The target was a blue light sensor protein.

Target sequence: MLISTLYVSRSRIEPTRATAAIADLVEVSIANNLRRDITGALLFTGAHFAQILEGREDVITALMKSIGRDERHDQLTVINQAPLKERIFHDWALAYNGPSLFIARHVARVLASPPGVDKQRTARWLTDTMLELMTV

Starting nanobody, numbered sequentially rather than by an antibody scheme: QVQLVETGGGLVQPGGSLKLSCAASGSTFRIAAMGWYRQAPGKQRELVATMLRSGRIFSEDSVKGRFTISRDNAKNTVYLQMNSLKPEDTAVYYCNAMKRERILTDYWGQGTQVTVSS

A model of the two together, with the target as the first chain:
Amino acid sequence: MLISTLYVSRSRIEPTRATAAIADLVEVSIANNLRRDITGALLFTGAHFAQILEGREDVITALMKSIGRDERHDQLTVINQAPLKERIFHDWALAYNGPSLFIARHVARVLASPPGVDKQRTARWLTDTMLELMTV
Amino acid sequence: QVQLVETGGGLVQPGGSLKLSCAASGSTFRIAAMGWYRQAPGKQRELVATMLRSGRIFSEDSVKGRFTISRDNAKNTVYLQMNSLKPEDTAVYYCNAMKRERILTDYWGQGTQVTVSS
């Protein structure tokens, strides 16, 4: 079953090492995700990661366990996970690497939201925003 | 390859109003968002308001109800109407555009000074 998942996390990468660390992460991820038929987008804002992943449920589940063990970030929060009728992204890529306070603020609002309807609403806003920015 | 030119800054008394304008030129195809950031002396640049291509708007809580972002698509121009200005709104205001190229790329204007003082 094809699914889509969105997570956000806090970066543990030292700012002075970020350029090299992100380049290495992206290089490895492109190869691994292509092999596993995973598509999506990664955003990095200096302080946070946000990522949409599309693929087979069993493959995405295994990848999320590996992502959860990755020491380059913490406070990993799954924002949305749902069945997907067809892919939105044609490949997997780094879609943004920049100092966007707009995206960082959305992530912060999601993390601060109380569980329940408010968190679901803010998570849907983040999802819709990321998709809108990536599919222009 | 996108040029952003801000106008409309200046000196104004507390409680006053200003309207900022930012015109985009050059390769403006696939601009996904345009908006305004500000930076006060000694502080980090912060979001004021941004508008997505769809028309969805995001604003800093401290300016909600006082600042209004709008646009004119025919002119590739975004505006910031600033009302009920306070001394703490004093900053350089920067226009930002996020354009979808191979990745999303930020473009910035040179900034326009807004000073609110008696």

All structures and binding changes described here were predicted by computation, not measured.

The first trial made R100Y/D106Y in the binder's CDR3, and this variant, modelled with the target, was seemingly a much weaker binder. R100 had hydrogen bonded to the backbone of target M134 and lain against M134 and V136, while binder D106 had hydrogen bonded to target Y96. The variant had no reliable bound arrangement. Two rigid, uncharged rings may have been unable to reproduce those bonds, and the starting design was kept.

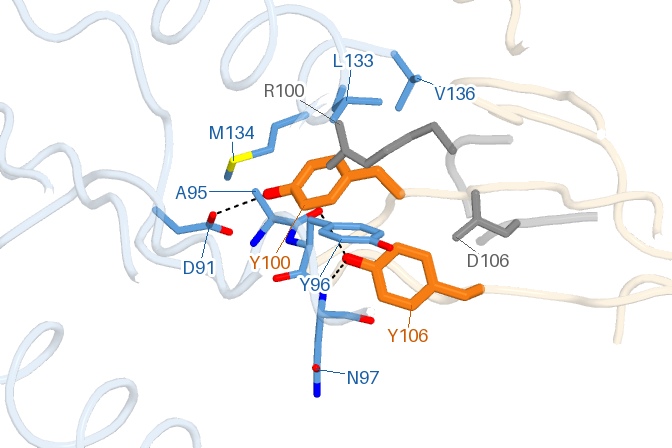
R100Y/D106Y near target Y96, M134 and V136, with old side chains gray, new ones orange and target residues blue. Each close-up shows one of several predicted models, with close polar atoms joined by dashes; the text goes by what most predictions agree on, which may be fewer bonds.

After I31L/L52R/S54Y/M98T, the predicted interface was far less stable. In CDR2, L52 had nestled among target F102, T129 and E132, and binder S54 had hydrogen bonded to that glutamate. Binder M98 had rested on target Y96, whereas I31 of CDR1 hardly reached the target. The variant could not be placed with confidence, so crowding by the larger CDR2 side chains was only one possible cause.

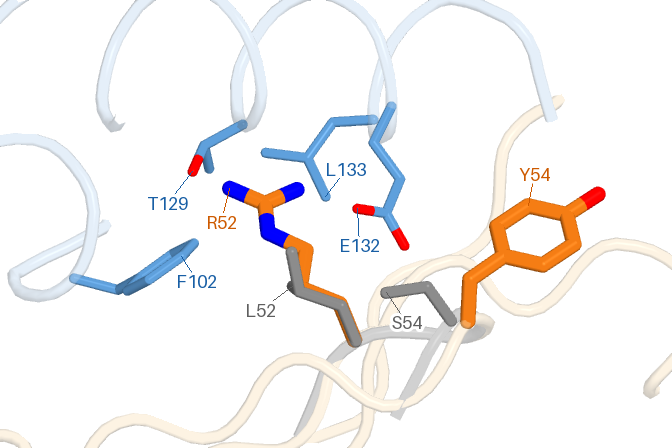
L52R/S54Y laid onto the earlier pose, beside target F102, T129 and E132.

The next trial evaluated A32P/T50W/L52I/R53E, and the result was a looser predicted binder than the starting design. P32 kept the alanine's contacts, and W50 reached target L133 as well as F102. However, binder I52 lost target F102 and T129, and binder E53 only grazed target V136. Branching closer to the backbone may have made isoleucine a poorer fit than leucine. A salt bridge between binder D61 and target R109 also disappeared.

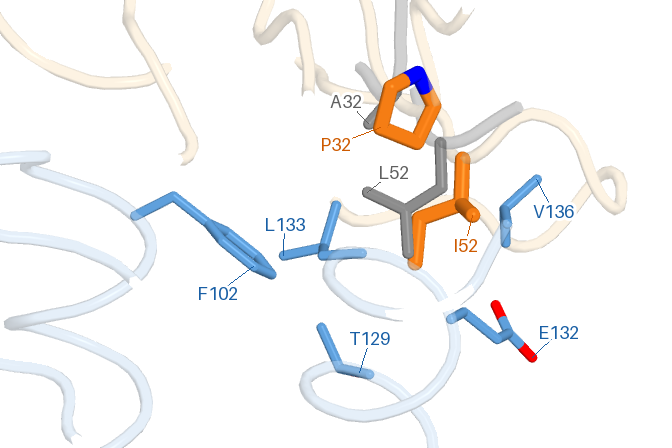
L52I/A32P with target F102, T129, E132, L133 and V136.

R30K/R56Q/R100H/D106S could be called a heavy loser for predicted binding. All four original side chains had made polar contacts: R30 and R100 with the backbone near the target's C terminus, R56 with target T129 and E132, and D106 with target Y96. No dependable complex emerged. Shorter side chains might have fallen out of reach, and neutral glutamine could not replace the salt bridge to E132.

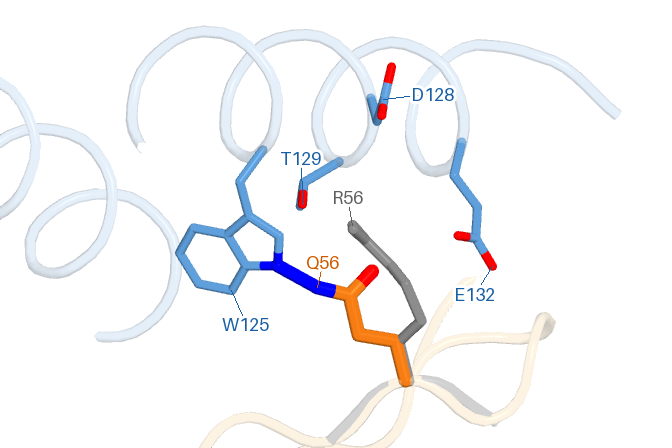
R56Q beside target W125, D128, T129 and E132.

Introduced into the best design so far, still the starting one, L52Y/S54H/R56Q/L104V produced a large loss in computed binding. The three CDR2 replacements altered residues gathered around target E132. The fourth affected a separate patch, where binder L104 had lain against target Y96 and L133 and shared a backbone hydrogen bond with A95. With no trustworthy structure, the loss could not be traced to either patch.

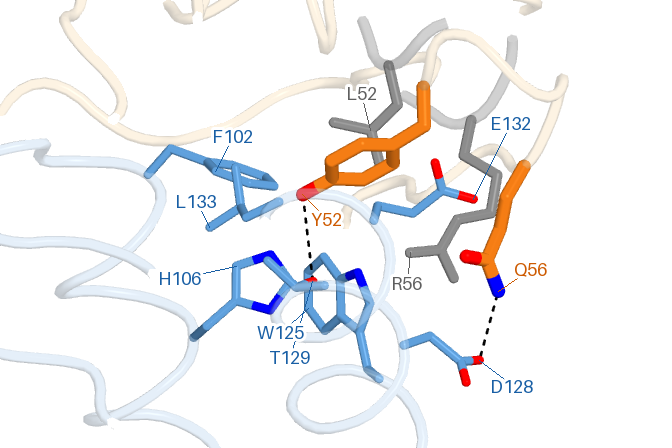
L52Y/R56Q near target F102, W125, T129 and E132.

Modelled in the complex, the I31W/M98Y/I103L/L104V variant appeared to bind far more weakly. W31 found no steady partner, although Y98 kept contact with target Y96 and hydrogen bonded to the backbone of A95. Binder L103 and V104 now met target A23 and L94, respectively, and the former contacts of binder L104 were gone. CDR2 also lost contacts with target F102 and E132, suggesting that the whole binder had shifted.

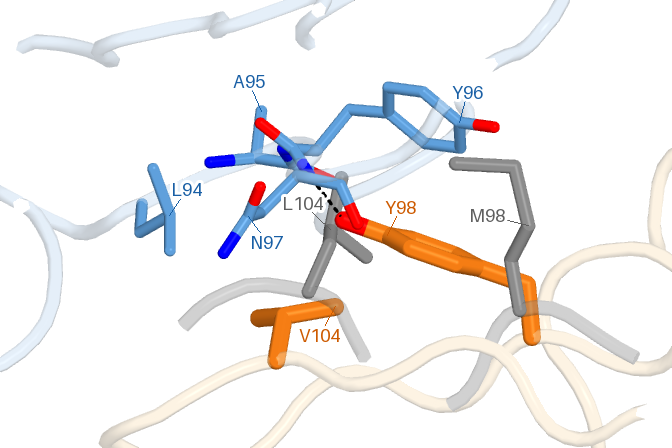
M98Y/L104V with target L94, A95 and Y96, the old binder laid onto the new pose.

The modelled interface after L52Y/R56G/F58M/D106V was plausibly much less stable. Binder F58 had sat among the rings of target F102, H106 and W125. The replacements removed its ring and the polar groups of binder R56 and D106, while enlarging L52. Any of these could have mattered, since the variant's position on the target remained uncertain.

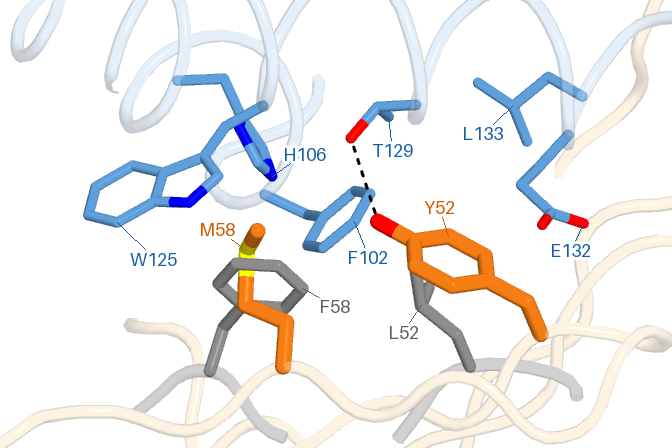
F58M/L52Y among target F102, H106, W125 and T129.

I31V/A33V, both in CDR1, gave a binder predicted to be tighter than the starting design. A33 had scarcely reached target L133, whereas V33 settled against both F102 and L133. Valine's two extra methyl groups probably filled space beside these hydrophobic residues. Binder V31 made no steady contact, although its contribution was not tested separately. Elsewhere, binder F58 left target F102 and W125 and gained R105. This variant became the best design so far, and both valines were carried forward.

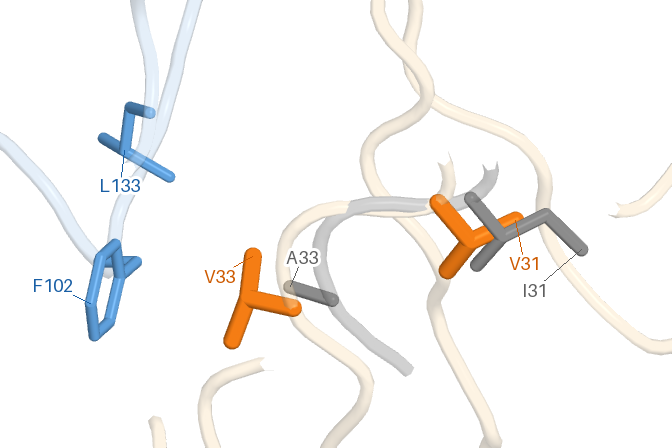
A33V/I31V with target F102 and L133.

R30I/L52Y counted as a loser for predicted binding, by a wide margin. Isoleucine could not supply the side-chain hydrogen bond from binder R30 to the backbone of target V136, and tyrosine may have been too large for the leucine's place among target F102, T129 and E132. No convincing pose was available to distinguish these explanations.

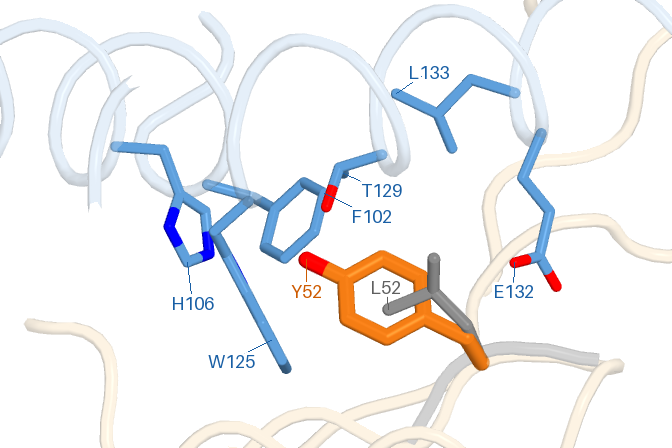
L52Y superimposed on the earlier pose, near target F102, T129 and E132.

Added to the best design so far, A32W/I57Y caused a steep drop in expected binding. The small A32 of CDR1 had fitted against target L133 and V136, while I57 of CDR2 had only brushed target W125. The new complex was unresolved, but a tryptophan in place of a methyl group could well have held the surfaces apart.

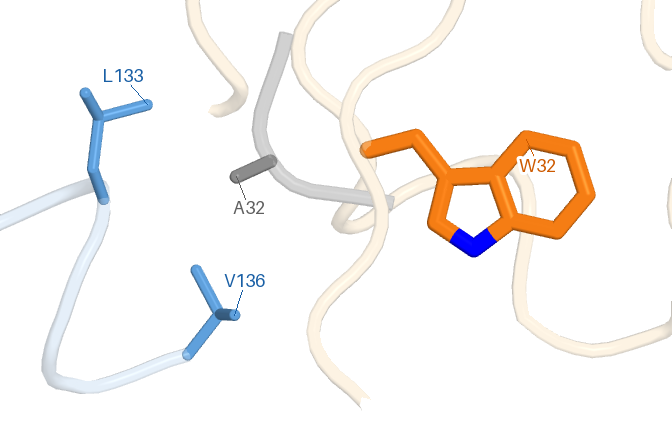
A32W laid onto the earlier pose, beside target L133 and V136.

The A32P/T50V/S54R/I103L variant was seemingly a far weaker binder when modelled with the target. R54 still touched target E132 but made neither of the serine's hydrogen bonds, and the backbone of binder R53 lost its bond to the same glutamate. P32 lost target L133, V50 kept target F102, and L103 moved from target A95 to L94. Placing a positive charge near E132 apparently did not make up for disturbing the close fit around it.

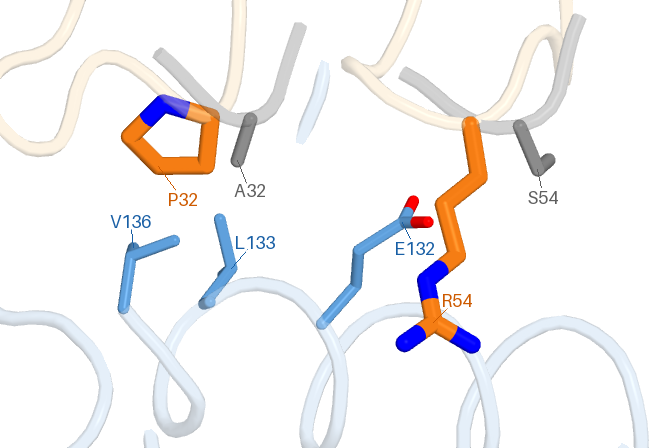
A32P/S54R with target E132, L133 and V136.

After R56G/I103V, the interface was predicted to be much less stable. Binder R56 had stretched along target W125 and D128, hydrogen bonding to T129 and the W125 backbone and forming a salt bridge with E132. Binder I103 had simply leaned on target A95. Deleting the arginine side chain seemed the likelier cause, though it was not tested alone and the variant could not be reliably positioned.

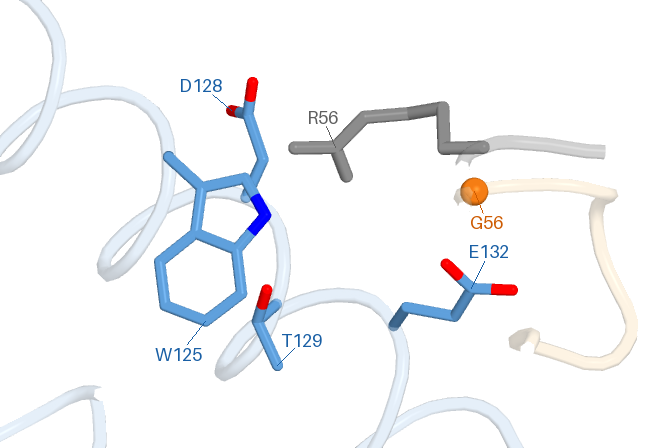
R56G beside target W125, D128, T129 and E132.

Next to be evaluated was S54H/R56H/M98F/L104I, which yielded a far looser computed binder than the best design so far. Histidine, bulkier than serine, shorter than arginine and mostly uncharged, probably served poorly beside target E132. The two CDR3 replacements stayed hydrophobic but reshaped the surface that had met target Y96. No credible structure showed which change mattered most.

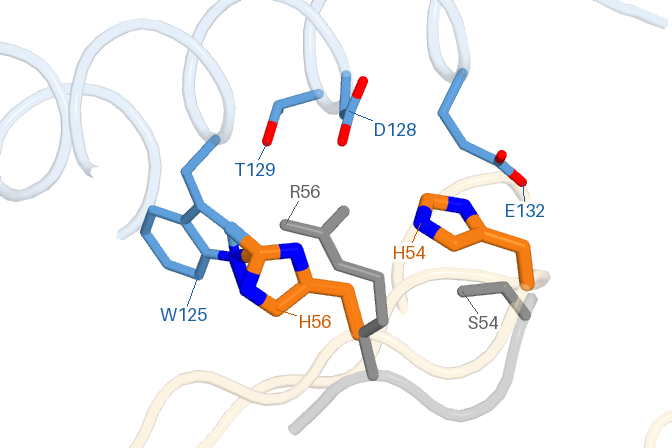
R56H/S54H near target W125, D128, T129 and E132.

T50G/I57L/F58N/L104F could be called a winner for predicted binding, and by a large margin. In CDR2, G50 largely gave up target F102, but N58 lay against target F102 and W125 and hydrogen bonded to R109 and the F102 backbone, which a phenylalanine side chain could not do. The backbone of binder L57 bonded to target W125, and binder R56 gained a salt bridge with target D128. Smaller residues at 50 and 58 may have let the loop sit closer.

In CDR3, F104 retained the contacts with target Y96 and L133, its ring offering a broader hydrophobic face, while its backbone partner changed from A95 to N97. Some contacts from the binder's framework residues R45 and L47 were lost. No single replacement could take the credit, and all four were carried forward in the new best design so far.

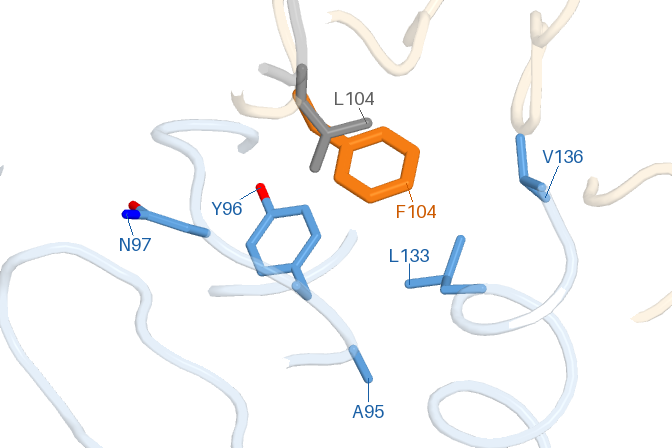
L104F with target A95, Y96, N97 and L133, the old binder laid onto the new pose.

Introduced into that design, V33A/N58F/M98L/F104L produced a large loss in predicted binding. Three replacements restored starting residues: A33 no longer reached target F102, F58 touched the target's aromatic residues without the asparagine's hydrogen bonds, and the L104 backbone returned to target A95. Binder M98 had spanned target Y96, S100, I103 and L133, but leucine met only Y96, suggesting that methionine's length and flexibility suited this site.

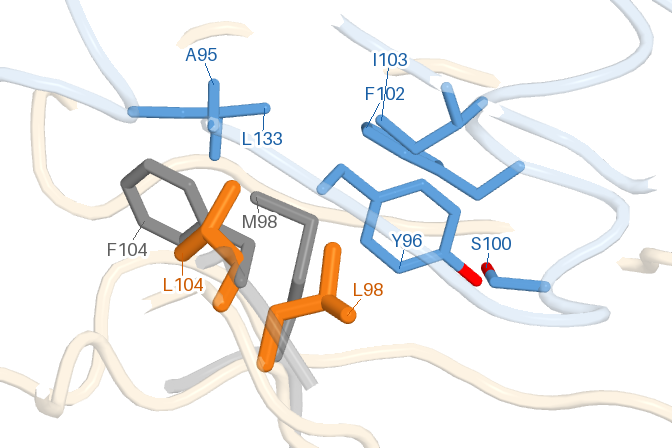
F104L/M98L near target Y96, S100, I103 and L133, the old binder laid onto the new pose.

Modelled with the target, V33D/N58F/R100K/F104L appeared to be a much weaker binder. Besides repeating two reversions, it put a negative charge where valine had met target F102. It also substituted lysine for the arginine that had hydrogen bonded to the backbones of target L133 and V136. Burying a charge and losing arginine's forked hydrogen bond donor were both plausible costs, although no reliable complex confirmed them.

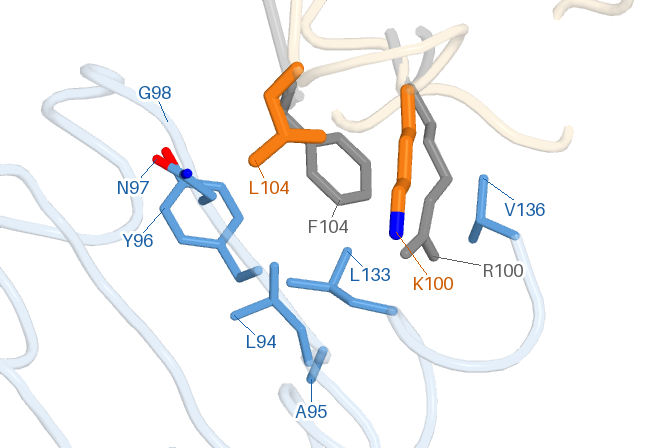
F104L/R100K laid onto the earlier pose, near target Y96, N97, L133 and V136.

The best design overall carried I31V/A33V/T50G/I57L/F58N/L104F. Its interface was confidently modelled, and it was predicted to bind far better than the starting nanobody.

Final sequence: QVQLVETGGGLVQPGGSLKLSCAASGSTFRVAVMGWYRQAPGKQRELVAGMLRSGRLNSEDSVKGRFTISRDNAKNTVYLQMNSLKPEDTAVYYCNAMKRERIFTDYWGQGTQVTVSS

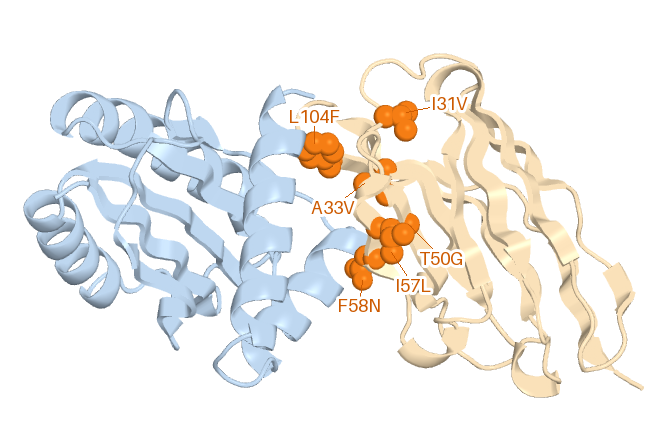
The final complex, with the target pale blue, the binder pale orange and side chains that differ from the start as orange spheres.

Against this target, the predictions favored a close hydrophobic fit bordered by hydrogen bonds. Target Y96, F102 and L133 were best covered by binder valine at 33, leucine at 52, flexible methionine at 98 and phenylalanine at 104. The target's acidic D128 and E132 suited a long, positive arginine at binder position 56, with a small serine at 54 also bonding to E132. Binder glycine at 50 and asparagine at 58 accompanied the best fit near target F102, W125 and R109, while binder R30 and R100 held the target's C-terminal backbone, with a small alanine at 32 alongside.

The predictions disfavored variants with bulky residues at binder positions 32 or 54, a charge at 33, a beta-branched residue at 104, or any tested replacement of L52, R56, M98 or R100. Because every trial combined replacements, these preferences remained inferences about individual positions.